# Editing an antibody against a kiwifruit lipid-transfer protein

The target is non-specific lipid-transfer protein 2 from Actinidia deliciosa: TVSCGQVDTALTPCLTYLTKGGTPSTQCCSGVRSLKSMTGTKVPDRQAACNCLKQAAARYQGIKDAAAALSQKCGVQLSVPISRSTDCSKIS

Starting antibody Fv, with heavy (HC) and light (LC) chains each numbered sequentially: VH: QVQLVQSGAEVKKPGSSVKVSCKASGYTFNDHFIHWVRQAPGQGLEWMGEILPVDGSTDYNQRFKGRVTITADESTSTAYMELSSLRSEDTAVYYCARELGFIVLALDIWGQGTLVTVSS VL: DIVMTQTPLSLSVTPGQPASISCRSSQSLLLSNGNNSLHWYLQKPGQSPQLLIYEVSNRASGVPDRFSGSGSGTDFTLKISRVEAEDVGVYYCMQSLELPYTFGQGTKLEIK

This is the structural model for those sequences.
């Protein structure tokens, strides 16, 4: 299954965008595409990624807004929400 | 490849200050927290504080009572730790370390360490 | 501050034999998602610390599979299935659940 190290590697290039806003870098959007790829086929992988992103959201208050805006700005449809309140066991 | 290179050893007198530099290469400096950890001779590791270079936000171990100031210069990819009002018990090796990411909060890359000796 | 307690503080091991190091935290390191914010480092003689294992059981890049970690909540264990000469040094656990990050006292591993 997907590890938080893999999710972190994919999305760390987005940290500048997540903290300051603006336009996600090319590396950030490549990371978002990687996240979609690693979560696109199996429920356990989507649930694992969900839990990792929930862990990050506990530290960074803007991560919820970042997930919604980030997919739009990178042109990538993500099926994994980022939220402190998401029940990751219910992700299908 | 990914590395943190610190400034050289220093000998200081009690009451003075020291500023240690930590130059990052091989990764995007702004995207990772930088932490400072020290190790007194023959002793364990003690966390001193952190900085997120992109916005300059810091947090410090209250044990140091405001004697520690951590800064970052994005243009040179360099973090700095300044310790003031030095005492003999501040003799230690000072490390900078990179946080792996913003999800996994482990310190995955460490500088080589900077020995600071405080003696009269 | 979360207090991290390691046992033993010193360990002398015959090459090829297993080693086990315990780390106990003064409060649970369990996150709401089931992960624990507990990491292991090795400081080889004369070197800076290096990350061995993050979040209990995940080996860092380049770390041999003879290293493994386990545990949850307040009790964690690092195991070396067969100790080699290159494994000598001081092992530290660290919590990153809350600031300040805190380390165990260290466990010195020697070859006898």
């Amino acid at each position: 299954t997907v590890s938080c190290g893999q999710v972190d590697t994919a999305l760390t290039p987005c940290l500048t965008y997540l903290t300051k806003g603006g336009t996600p870098s090319t590396q950030c959007c490549s990371g978002v595409r990687s996240l979609k790829s690693m979560t696109g086929t199996k429920v356990p992988d989507r649930q694992a990624a969900c839990n990792c992103l929930k862990q990050a959201a506990a530290r960074y208050q803007g991560i919820k807004d970042a997930a919604a805006a980030l997919s739009q700005k990178c042109g990538v449809q993500l099926s994994v929400p980022i939220s402190r309140s998401t029940d990751c066991s219910k992700i299908s | 490849q990914v590395q943190l290179v610190q400034s050289g050893a220093e000998v200081k007198k009690p009451g003075s200050s020291v500023k240690v530099s930590c130059k990052a290469s091989g990764y995007t400096f702004n995207d990772h927290f930088i932490h400072w950890v020290r190790q007194a001779p023959g002793q364990g590791l003690e966390w001193m504080g952190e900085i997120l270079p992109v916005d300059g936000s810091t947090d410090y171990n209250q044990r140091f009572k405001g004697r520690v100031t951590i800064t970052a210069d994005e243009s040179t990819s360099t973090a700095y730790m300044e310790l003031s009002s030095l005492r003999s018990e501040d003799t230690a090796v000072y490390y900078c370390a990179r946080e792996l990411g913003f999800i996994v909060l482990a310190l995955d890359i460490w500088g080589q360490g900077t020995l600071v000796t405080v003696s009269s | 501050d979360i207090v991290m307690t390691q046992t033993p503080l010193s360990l002398s091991v015959t090459p090829g034999q297993p080693a086990s190091i315990s780390c106990r935290s003064s409060q649970s390191l369990l996150l709401s998602n089931g992960n624990n914010s507990l990491h292991w480092y090795l400081q080889k003689p004369g070197q800076s610390p290096q990350l061995l294992i993050y979040e209990v059981s995940n080996r860092a890049s380049g770390v041999p599979d003879r290293f493994s970690g386990s545990g949850s909540g307040t009790d964690f264990t690092l195991k070396i299935s067969r100790v080699e000469a290159e494994d000598v040094g001081v092992y530290y656990c660290m919590q990153s659940l809350e600031l300040p990050y805190t380390f165990g006292q260290g466990t010195k591993l020697e070859i006898k």

Nothing here comes from a measurement; every structure and every effect on binding is predicted.

## HC phenylalanine 102 to isoleucine

Q: The starting design is our template. Its HC Phe102 nestles among target residues including Leu11, Leu15, Leu18 and Tyr60, while its backbone hydrogen-bonds to Asp8. What does isoleucine do here?

A: Predicted affinity is far lower, so the template stays. Losing the ring may leave hydrophobic space unfilled, but the modelled complex is too uncertain to tell.

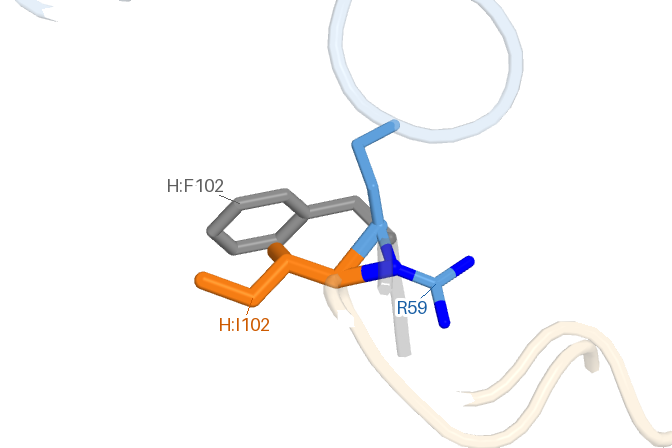
HC phenylalanine 102 to isoleucine near target Arg59, with the old binder overlaid on the new pose (old side chain gray, new orange, target blue). These views use one predicted model apiece and draw its polar contacts as dashes; the text counts only contacts that most of the models share.

## HC aspartate 31 to asparagine, HC histidine 32 to serine, LC asparagine 33 to tyrosine

Q: HC Asp31 hydrogen-bonds to target Thr16, HC His32 touches target Thr12, and LC Asn33 bonds to target Asn51 and Gln55. What if all three change?

A: Predicted binding holds level, and the template is retained. HC Asn31 bonds to the target's Thr12 backbone, and LC Tyr33 lies against target Lys54, Gln55 and Ala58, perhaps offsetting the lost bonds.

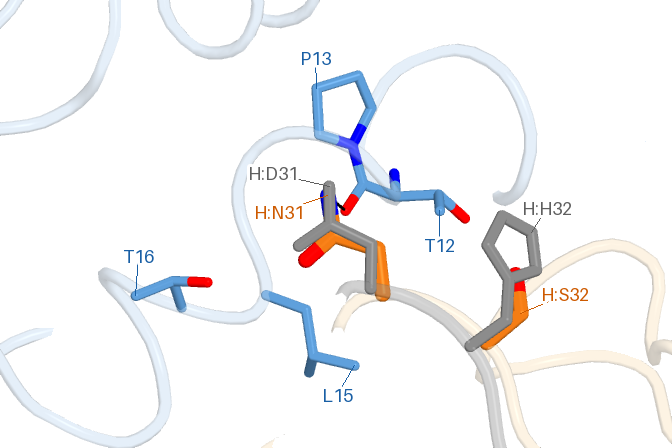
HC aspartate 31 to asparagine and histidine 32 to serine, beside target Thr12 and Thr16.

## HC glutamate 99 to leucine, HC phenylalanine 102 to isoleucine, LC asparagine 33 to tyrosine

Q: HC Glu99 forms a salt bridge with target Arg59. What happens when it goes, along with the HC Phe102 ring and the LC Asn33 hydrogen bonds?

A: The model sees little difference, so nothing carries forward. HC Leu99 has no lasting partner, HC Ile102 meets target Leu15, Ala56 and Tyr60, and LC Tyr33 touches target Asn51 and Lys54. The contacts do not explain why isoleucine is tolerated this time.

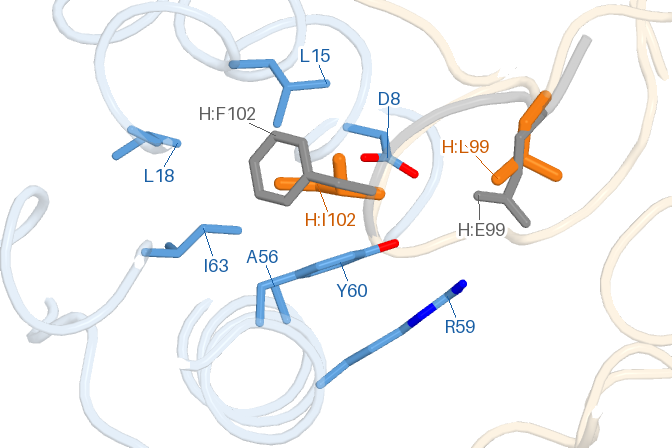
HC glutamate 99 to leucine and phenylalanine 102 to isoleucine, with target Leu15, Arg59 and Tyr60.

## HC phenylalanine 33 to methionine, HC glutamate 50 to tyrosine, HC phenylalanine 102 to glutamine

Q: HC Phe33 rests against target Arg59 and Tyr60, HC Glu50 pairs with that arginine, and HC Phe102 covers the leucine-rich patch. How does this candidate fare?

A: It is a predicted loss and is dropped. HC Tyr50 gives up the salt bridge, HC Met33 retains only target Arg59, and HC Gln102 bonds to target Tyr60. The missing charge or a polar amide amid leucines could be responsible.

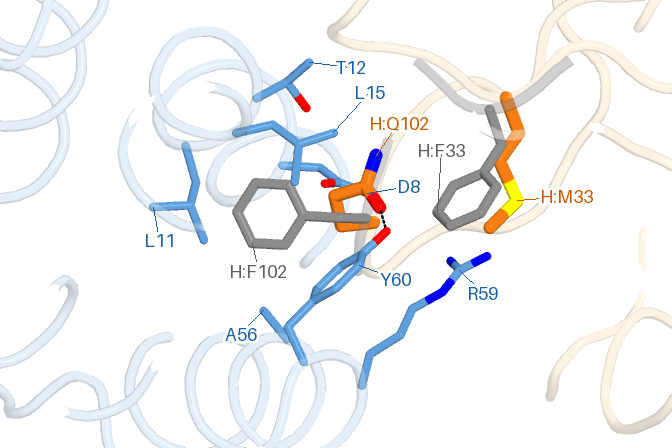
HC phenylalanine 33 to methionine and phenylalanine 102 to glutamine, with target Leu15, Arg59 and Tyr60.

## HC histidine 32 to leucine, HC isoleucine 103 to asparagine

Q: HC His32 touches target Thr12, while HC Ile103 sits among target Cys4, Val7, Cys52 and Ala56. What follows from reversing their polarities?

A: The candidate is far less likely to bind, by the model, and is discarded. No reliable arrangement emerges, though asparagine plausibly suits that nonpolar site poorly.

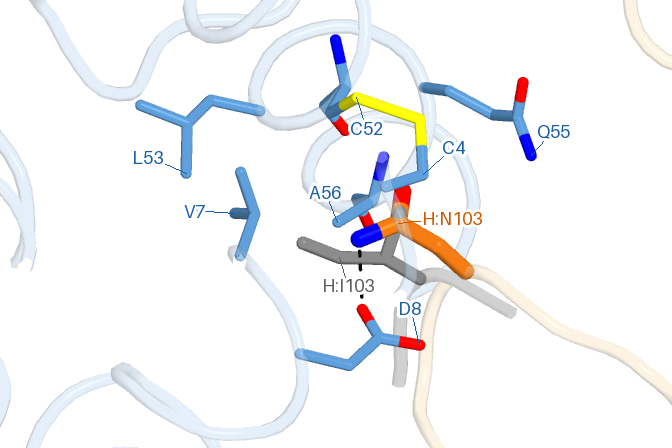
HC isoleucine 103 to asparagine, with target Cys4, Val7, Cys52 and Ala56.

## HC aspartate 31 to arginine, LC asparagine 33 to glycine, LC tyrosine 101 to isoleucine

Q: HC Asp31 bonds to target Thr16, LC Asn33 bonds to target Asn51 and Gln55, and LC Tyr101 grazes target Arg59. What does replacing them do?

A: Predicted affinity is about the same, and the template stands. HC Arg31 reaches target Gln27, and the LC Gly33 backbone bonds to target Asn51. These polar contacts seem exchangeable.

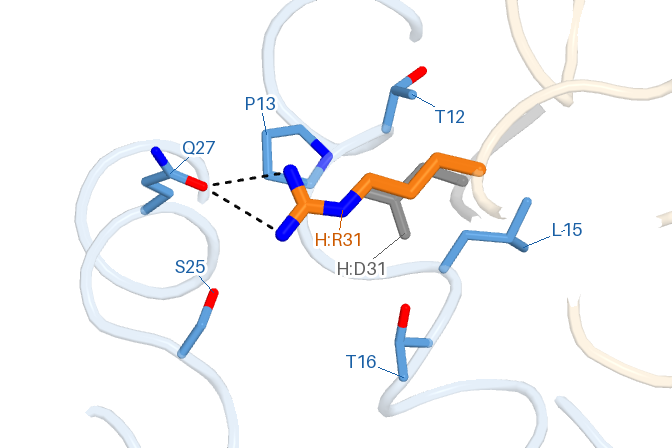
HC aspartate 31 to arginine, with target Thr12, Pro13 and Gln27.

## HC phenylalanine 33 to leucine, HC valine 54 to proline, HC phenylalanine 102 to isoleucine

Q: Both HC phenylalanines touch target Tyr60, and HC Val54 meets target Thr16, Thr19 and Lys20. How does this combination do?

A: It is predicted to boost binding and becomes the template. HC Leu33 makes only light contact, but HC Pro54 and the unedited HC Leu52 join HC Ile102 around target Leu15. Smaller side chains may let the loops settle differently, though no single edit can take the credit.

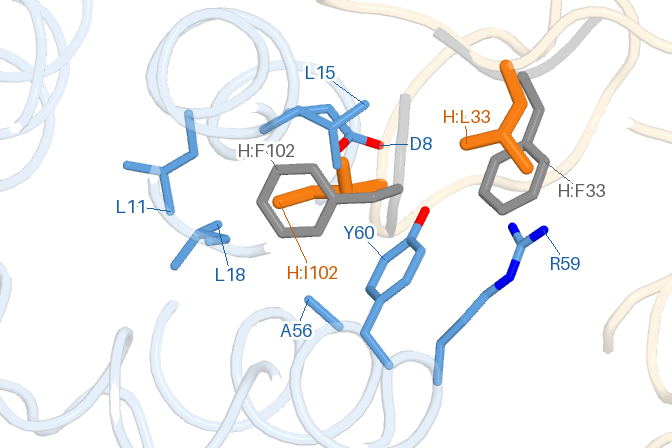
HC phenylalanine 33 to leucine and phenylalanine 102 to isoleucine, with target Leu11, Leu15 and Tyr60.

## HC aspartate 55 to isoleucine, HC valine 104 to isoleucine

Q: HC Asp55 skims target Thr19 and Lys20. HC Val104 touches target Cys4 and bonds through its backbone to target Asp8. What do two isoleucines change?

A: Predicted affinity is higher, and both edits enter the template. HC Ile104 keeps the same partners, while HC Ile55 leans on target Lys20. A lysine's long hydrocarbon stem can host a nonpolar neighbor, which may help here.

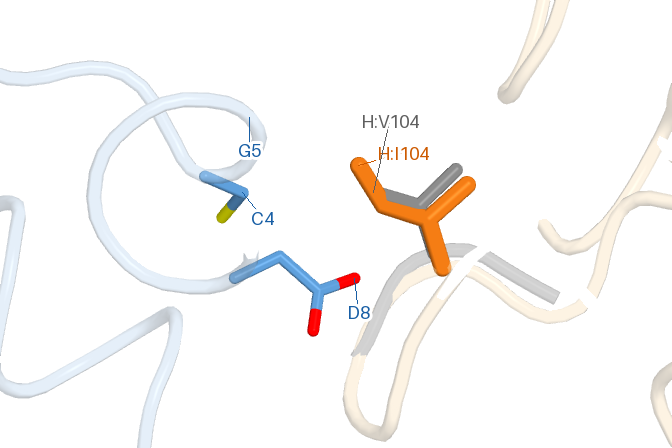
HC valine 104 to isoleucine, with target Cys4, Gly5 and Asp8.

## HC leucine 100 to lysine, HC isoleucine 102 to phenylalanine, LC asparagine 35 to tyrosine

Q: HC Leu100 brushes target Asp8, HC Ile102 contacts target Leu11 and Leu15, and LC Asn35 bonds to target Gln55. What comes of adding a charge and two rings?

A: Neither gain nor loss is predicted, leaving the template in place. HC Lys100 stays peripheral, HC Phe102 reaches target Leu18, and LC Tyr35 finds target Cys4. Lost contacts with target Gln55 may cancel any benefit.

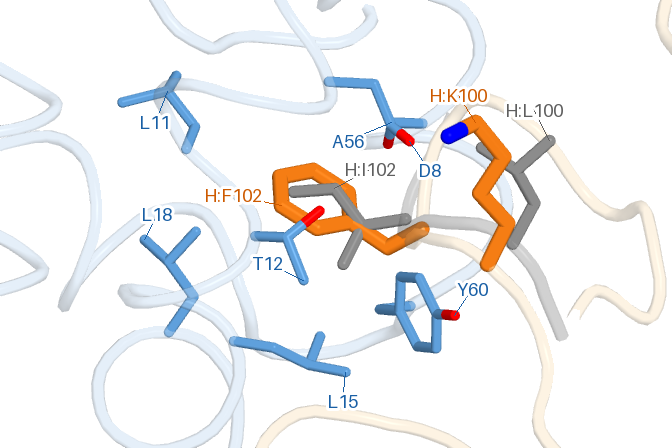
HC leucine 100 to lysine and isoleucine 102 to phenylalanine, with target Asp8, Leu15 and Leu18.

## HC proline 54 to histidine, HC isoleucine 103 to asparagine

Q: HC Pro54 touches target Thr16, and HC Ile103 fills the site around target Val7. How do polar replacements perform?

A: They are computed to be strongly unfavorable and are left behind. HC His54 bonds to target Thr19 and HC Asn103 to target Asp8, but the asparagine loses target Cys4, Val7 and Ala56. New hydrogen bonds apparently cannot repay the lost hydrophobic contact.

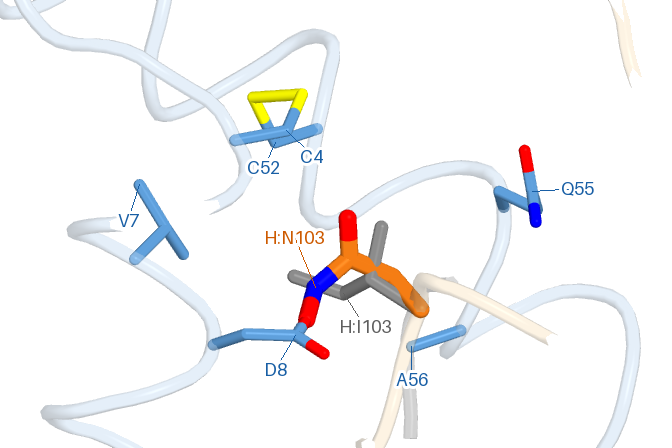
HC isoleucine 103 to asparagine, with target Val7, Asp8 and Cys52.

## HC isoleucine 55 to aspartate, HC isoleucine 102 to phenylalanine

Q: HC Ile55 lies against target Lys20, and HC Ile102 against target Leu15 and Tyr60. What if both revert to their starting residues?

A: The pair is predicted to diminish binding and is not kept. HC Asp55 hardly reaches the lysine, HC Phe102 gains target Leu18 but loses Tyr60, and the HC Glu99 salt bridge disappears. Since the ring was tolerated in an earlier candidate, the aspartate is the likelier cause.

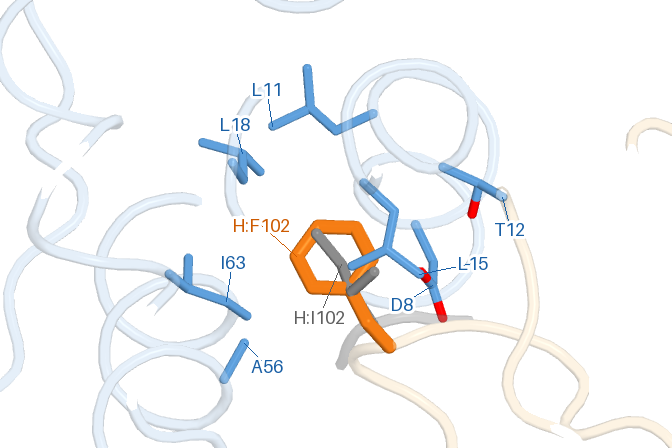
HC isoleucine 102 to phenylalanine, with target Leu15, Leu18 and Ile63.

## HC isoleucine 103 to asparagine, LC asparagine 35 to serine

Q: HC Ile103 spans target Val7 and Ala56, and LC Asn35 bonds to target Gln55. What does this pairing yield?

A: Predicted affinity is lower, so the template remains. HC Asn103 bonds to the target's Cys52 backbone but sheds most nonpolar contacts, and LC Ser35 disengages. Every candidate with this asparagine has lost ground, which implicates it without isolating it.

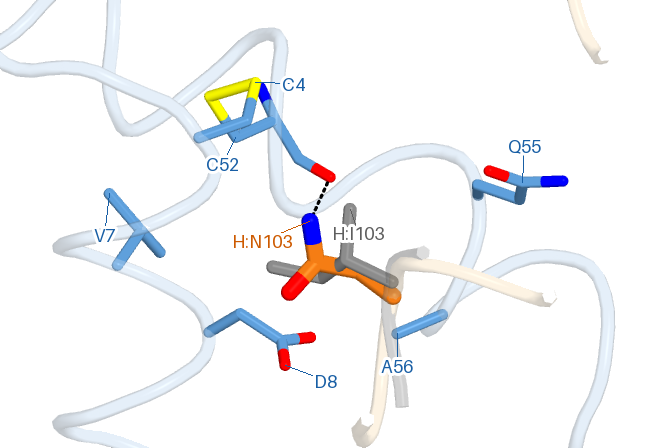
HC isoleucine 103 to asparagine, with target Cys52, Gln55 and Ala56.

## HC leucine 33 to phenylalanine

Q: HC Leu33 now contacts target Tyr60. What does restoring the ring do on its own?

A: The result is a predicted loss, and leucine stays. HC Phe33 touches target Arg59 and Tyr60, while HC Ile102 loses that tyrosine. The ring may be crowding its neighbor out.

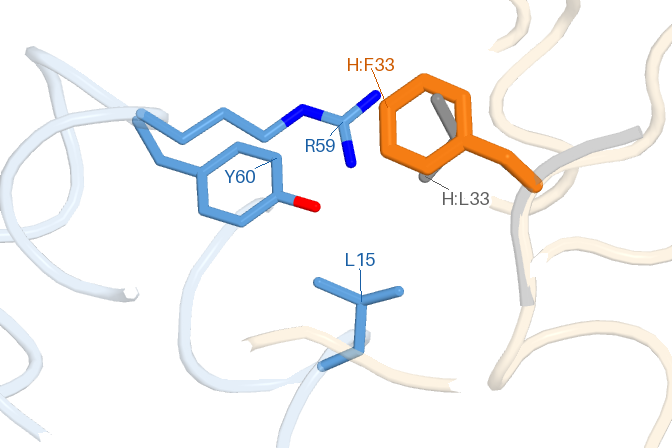
HC leucine 33 to phenylalanine, with target Leu15, Arg59 and Tyr60.

## HC histidine 32 to glutamine, LC tyrosine 54 to aspartate

Q: HC His32 meets target Thr12, and the framework residue LC Tyr54 just reaches target Gly5. How much do these edits matter?

A: Computed binding scarcely moves, and neither is adopted. HC Gln32 grazes target Leu15 and LC Asp54 has no stable partner, suggesting that neither position bears much load.

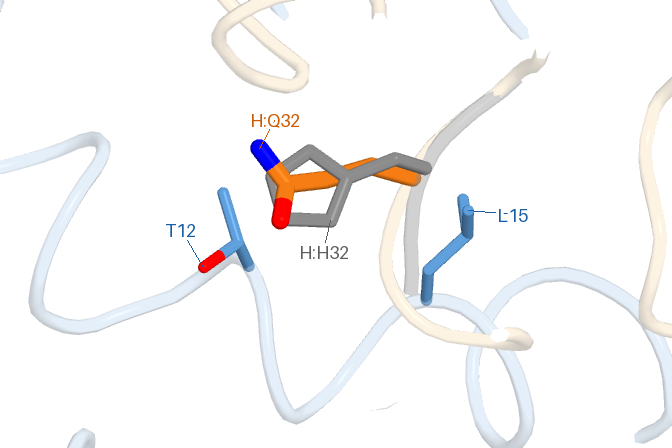
HC histidine 32 to glutamine, with target Thr12 and Leu15.

## HC leucine 100 to serine, HC isoleucine 102 to serine

Q: HC Leu100 lightly touches target Asp8 and Thr12, while HC Ile102 covers target Leu11, Leu15, Ala56 and Tyr60. What happens with serine at both?

A: A large predicted loss rules the candidate out. Its placement is too uncertain to read, but serine is probably too small and polar for the leucine-rich patch.

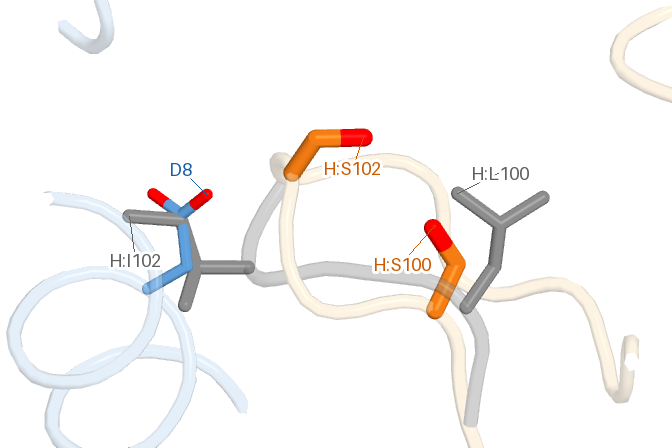
HC leucine 100 to serine and isoleucine 102 to serine near target Asp8, with the old binder overlaid on the new pose.

## HC glutamate 99 to glutamine

Q: HC Glu99 forms a salt bridge with target Arg59. What if it keeps its shape but becomes neutral?

A: The edit is computed to be slightly favorable and joins the template. HC Gln99 hydrogen-bonds to target Tyr60, as does the HC Ile102 backbone. A neutral amide costs less to pull out of water than a carboxylate, which may tip the balance.

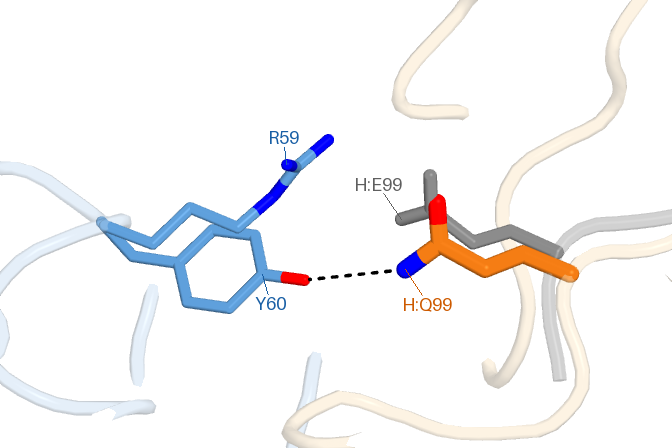
HC glutamate 99 to glutamine, with target Arg59 and Tyr60.

## HC asparagine 30 to serine, HC isoleucine 102 to tyrosine

Q: HC Asn30 skirts target Leu15 and Thr16, and HC Ile102 occupies the leucine-rich patch. How do serine and tyrosine compare?

A: The model calls it roughly even, so the template holds. HC Ser30 engages target Thr16, while HC Tyr102 reaches target Leu18 and Ile63 but leaves Leu11. The patch seems to accept several bulky shapes.

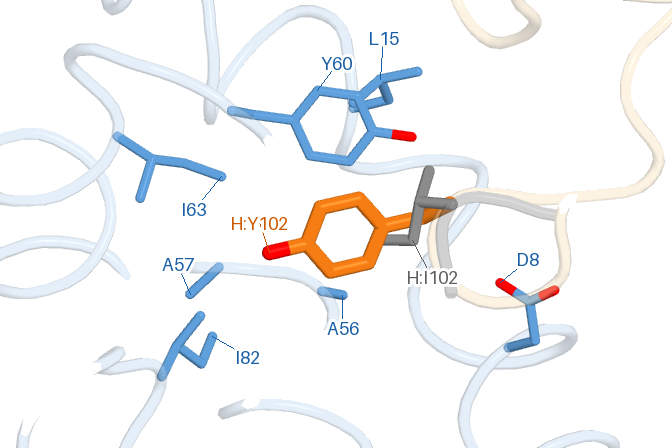
HC isoleucine 102 to tyrosine, with target Leu15, Tyr60 and Ile63.

## HC leucine 52 to isoleucine, LC serine 32 to isoleucine

Q: HC Leu52 touches target Leu15 and Thr19, whereas LC Ser32 has no regular partner. What does isoleucine do at each?

A: Together they bring a slight predicted gain, and the template takes both. HC Ile52 shifts to target Tyr60. LC Ile32 lies along target Lys54 and Gln55, bonding to the latter through its backbone. The added contact may help, though the edits are not tested separately.

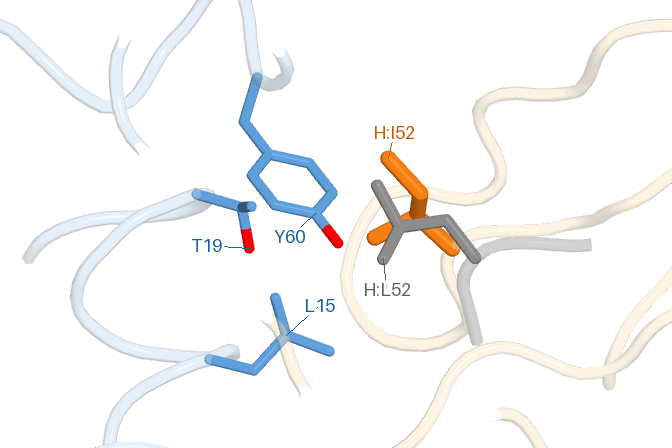
HC leucine 52 to isoleucine, with target Leu15, Thr19 and Tyr60.

## HC glycine 101 to arginine, HC isoleucine 104 to phenylalanine

Q: HC Gly101 passes close to target Asp8, Thr12 and Tyr60, and the HC Ile104 backbone bonds to that aspartate. What does extra bulk do?

A: Predicted affinity is much lower, and the template is unchanged. HC Arg101 bonds to target Thr9 and HC Phe104 covers target Cys4 and Gly5, but HC Ile103 loses that cysteine. The larger side chains may unseat the loop despite their new contacts.

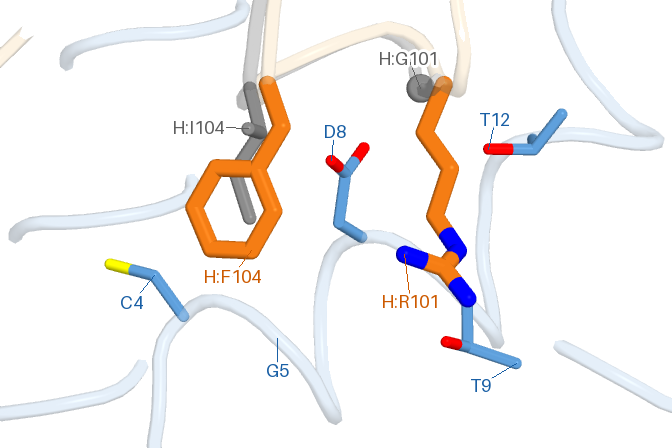
HC glycine 101 to arginine and isoleucine 104 to phenylalanine, with target Cys4, Asp8 and Thr9.

## The resulting design

The best design carries HC Leu33, Ile52, Pro54, Ile55, Gln99, Ile102 and Ile104, plus LC Ile32. Its modelled interface is confident, and its predicted affinity is far higher than the starting design's.

Final sequence: VH: QVQLVQSGAEVKKPGSSVKVSCKASGYTFNDHLIHWVRQAPGQGLEWMGEIIPPIGSTDYNQRFKGRVTITADESTSTAYMELSSLRSEDTAVYYCARQLGIIILALDIWGQGTLVTVSS VL: DIVMTQTPLSLSVTPGQPASISCRSSQSLLLINGNNSLHWYLQKPGQSPQLLIYEVSNRASGVPDRFSGSGSGTDFTLKISRVEAEDVGVYYCMQSLELPYTFGQGTKLEIK

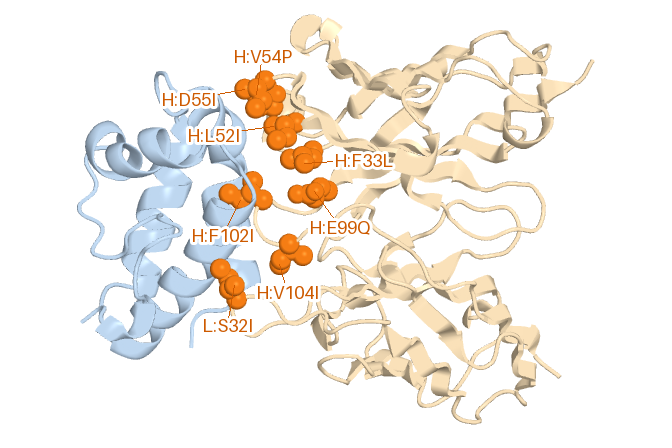
The final complex, with the target pale blue, the binder pale orange and side chains that differ from the start as orange spheres.

## What this target wants

The predictions favor a hydrophobic tip on the third HC binding loop, set against the target's helices, with the backbone of HC 102 to 104 hydrogen-bonded to target Asp8. HC 103 does best as isoleucine, beside target Cys4, Val7 and Cys52. HC 102 needs bulk near target Leu15 and Tyr60. Phenylalanine, tyrosine and isoleucine can each serve, but context matters: isoleucine alone is a large predicted loss in the starting design.

Around that core, the model prefers leucine to phenylalanine at HC 33 and, slightly, glutamine to glutamate at HC 99. Nonpolar side chains at HC 52, 54 and 55, facing target Tyr60 and the helix from Leu15 to Lys20, belong to favorable combinations, as does LC Ile32 beside target Lys54 and Gln55. HC 30 to 32 and LC 33 appear more forgiving.

The predictions argue against small or amide side chains at HC 102, asparagine at HC 103, and enlarging HC 101 and 104 together. Extra hydrogen bonds are not expected to make up for disturbing the hydrophobic fit.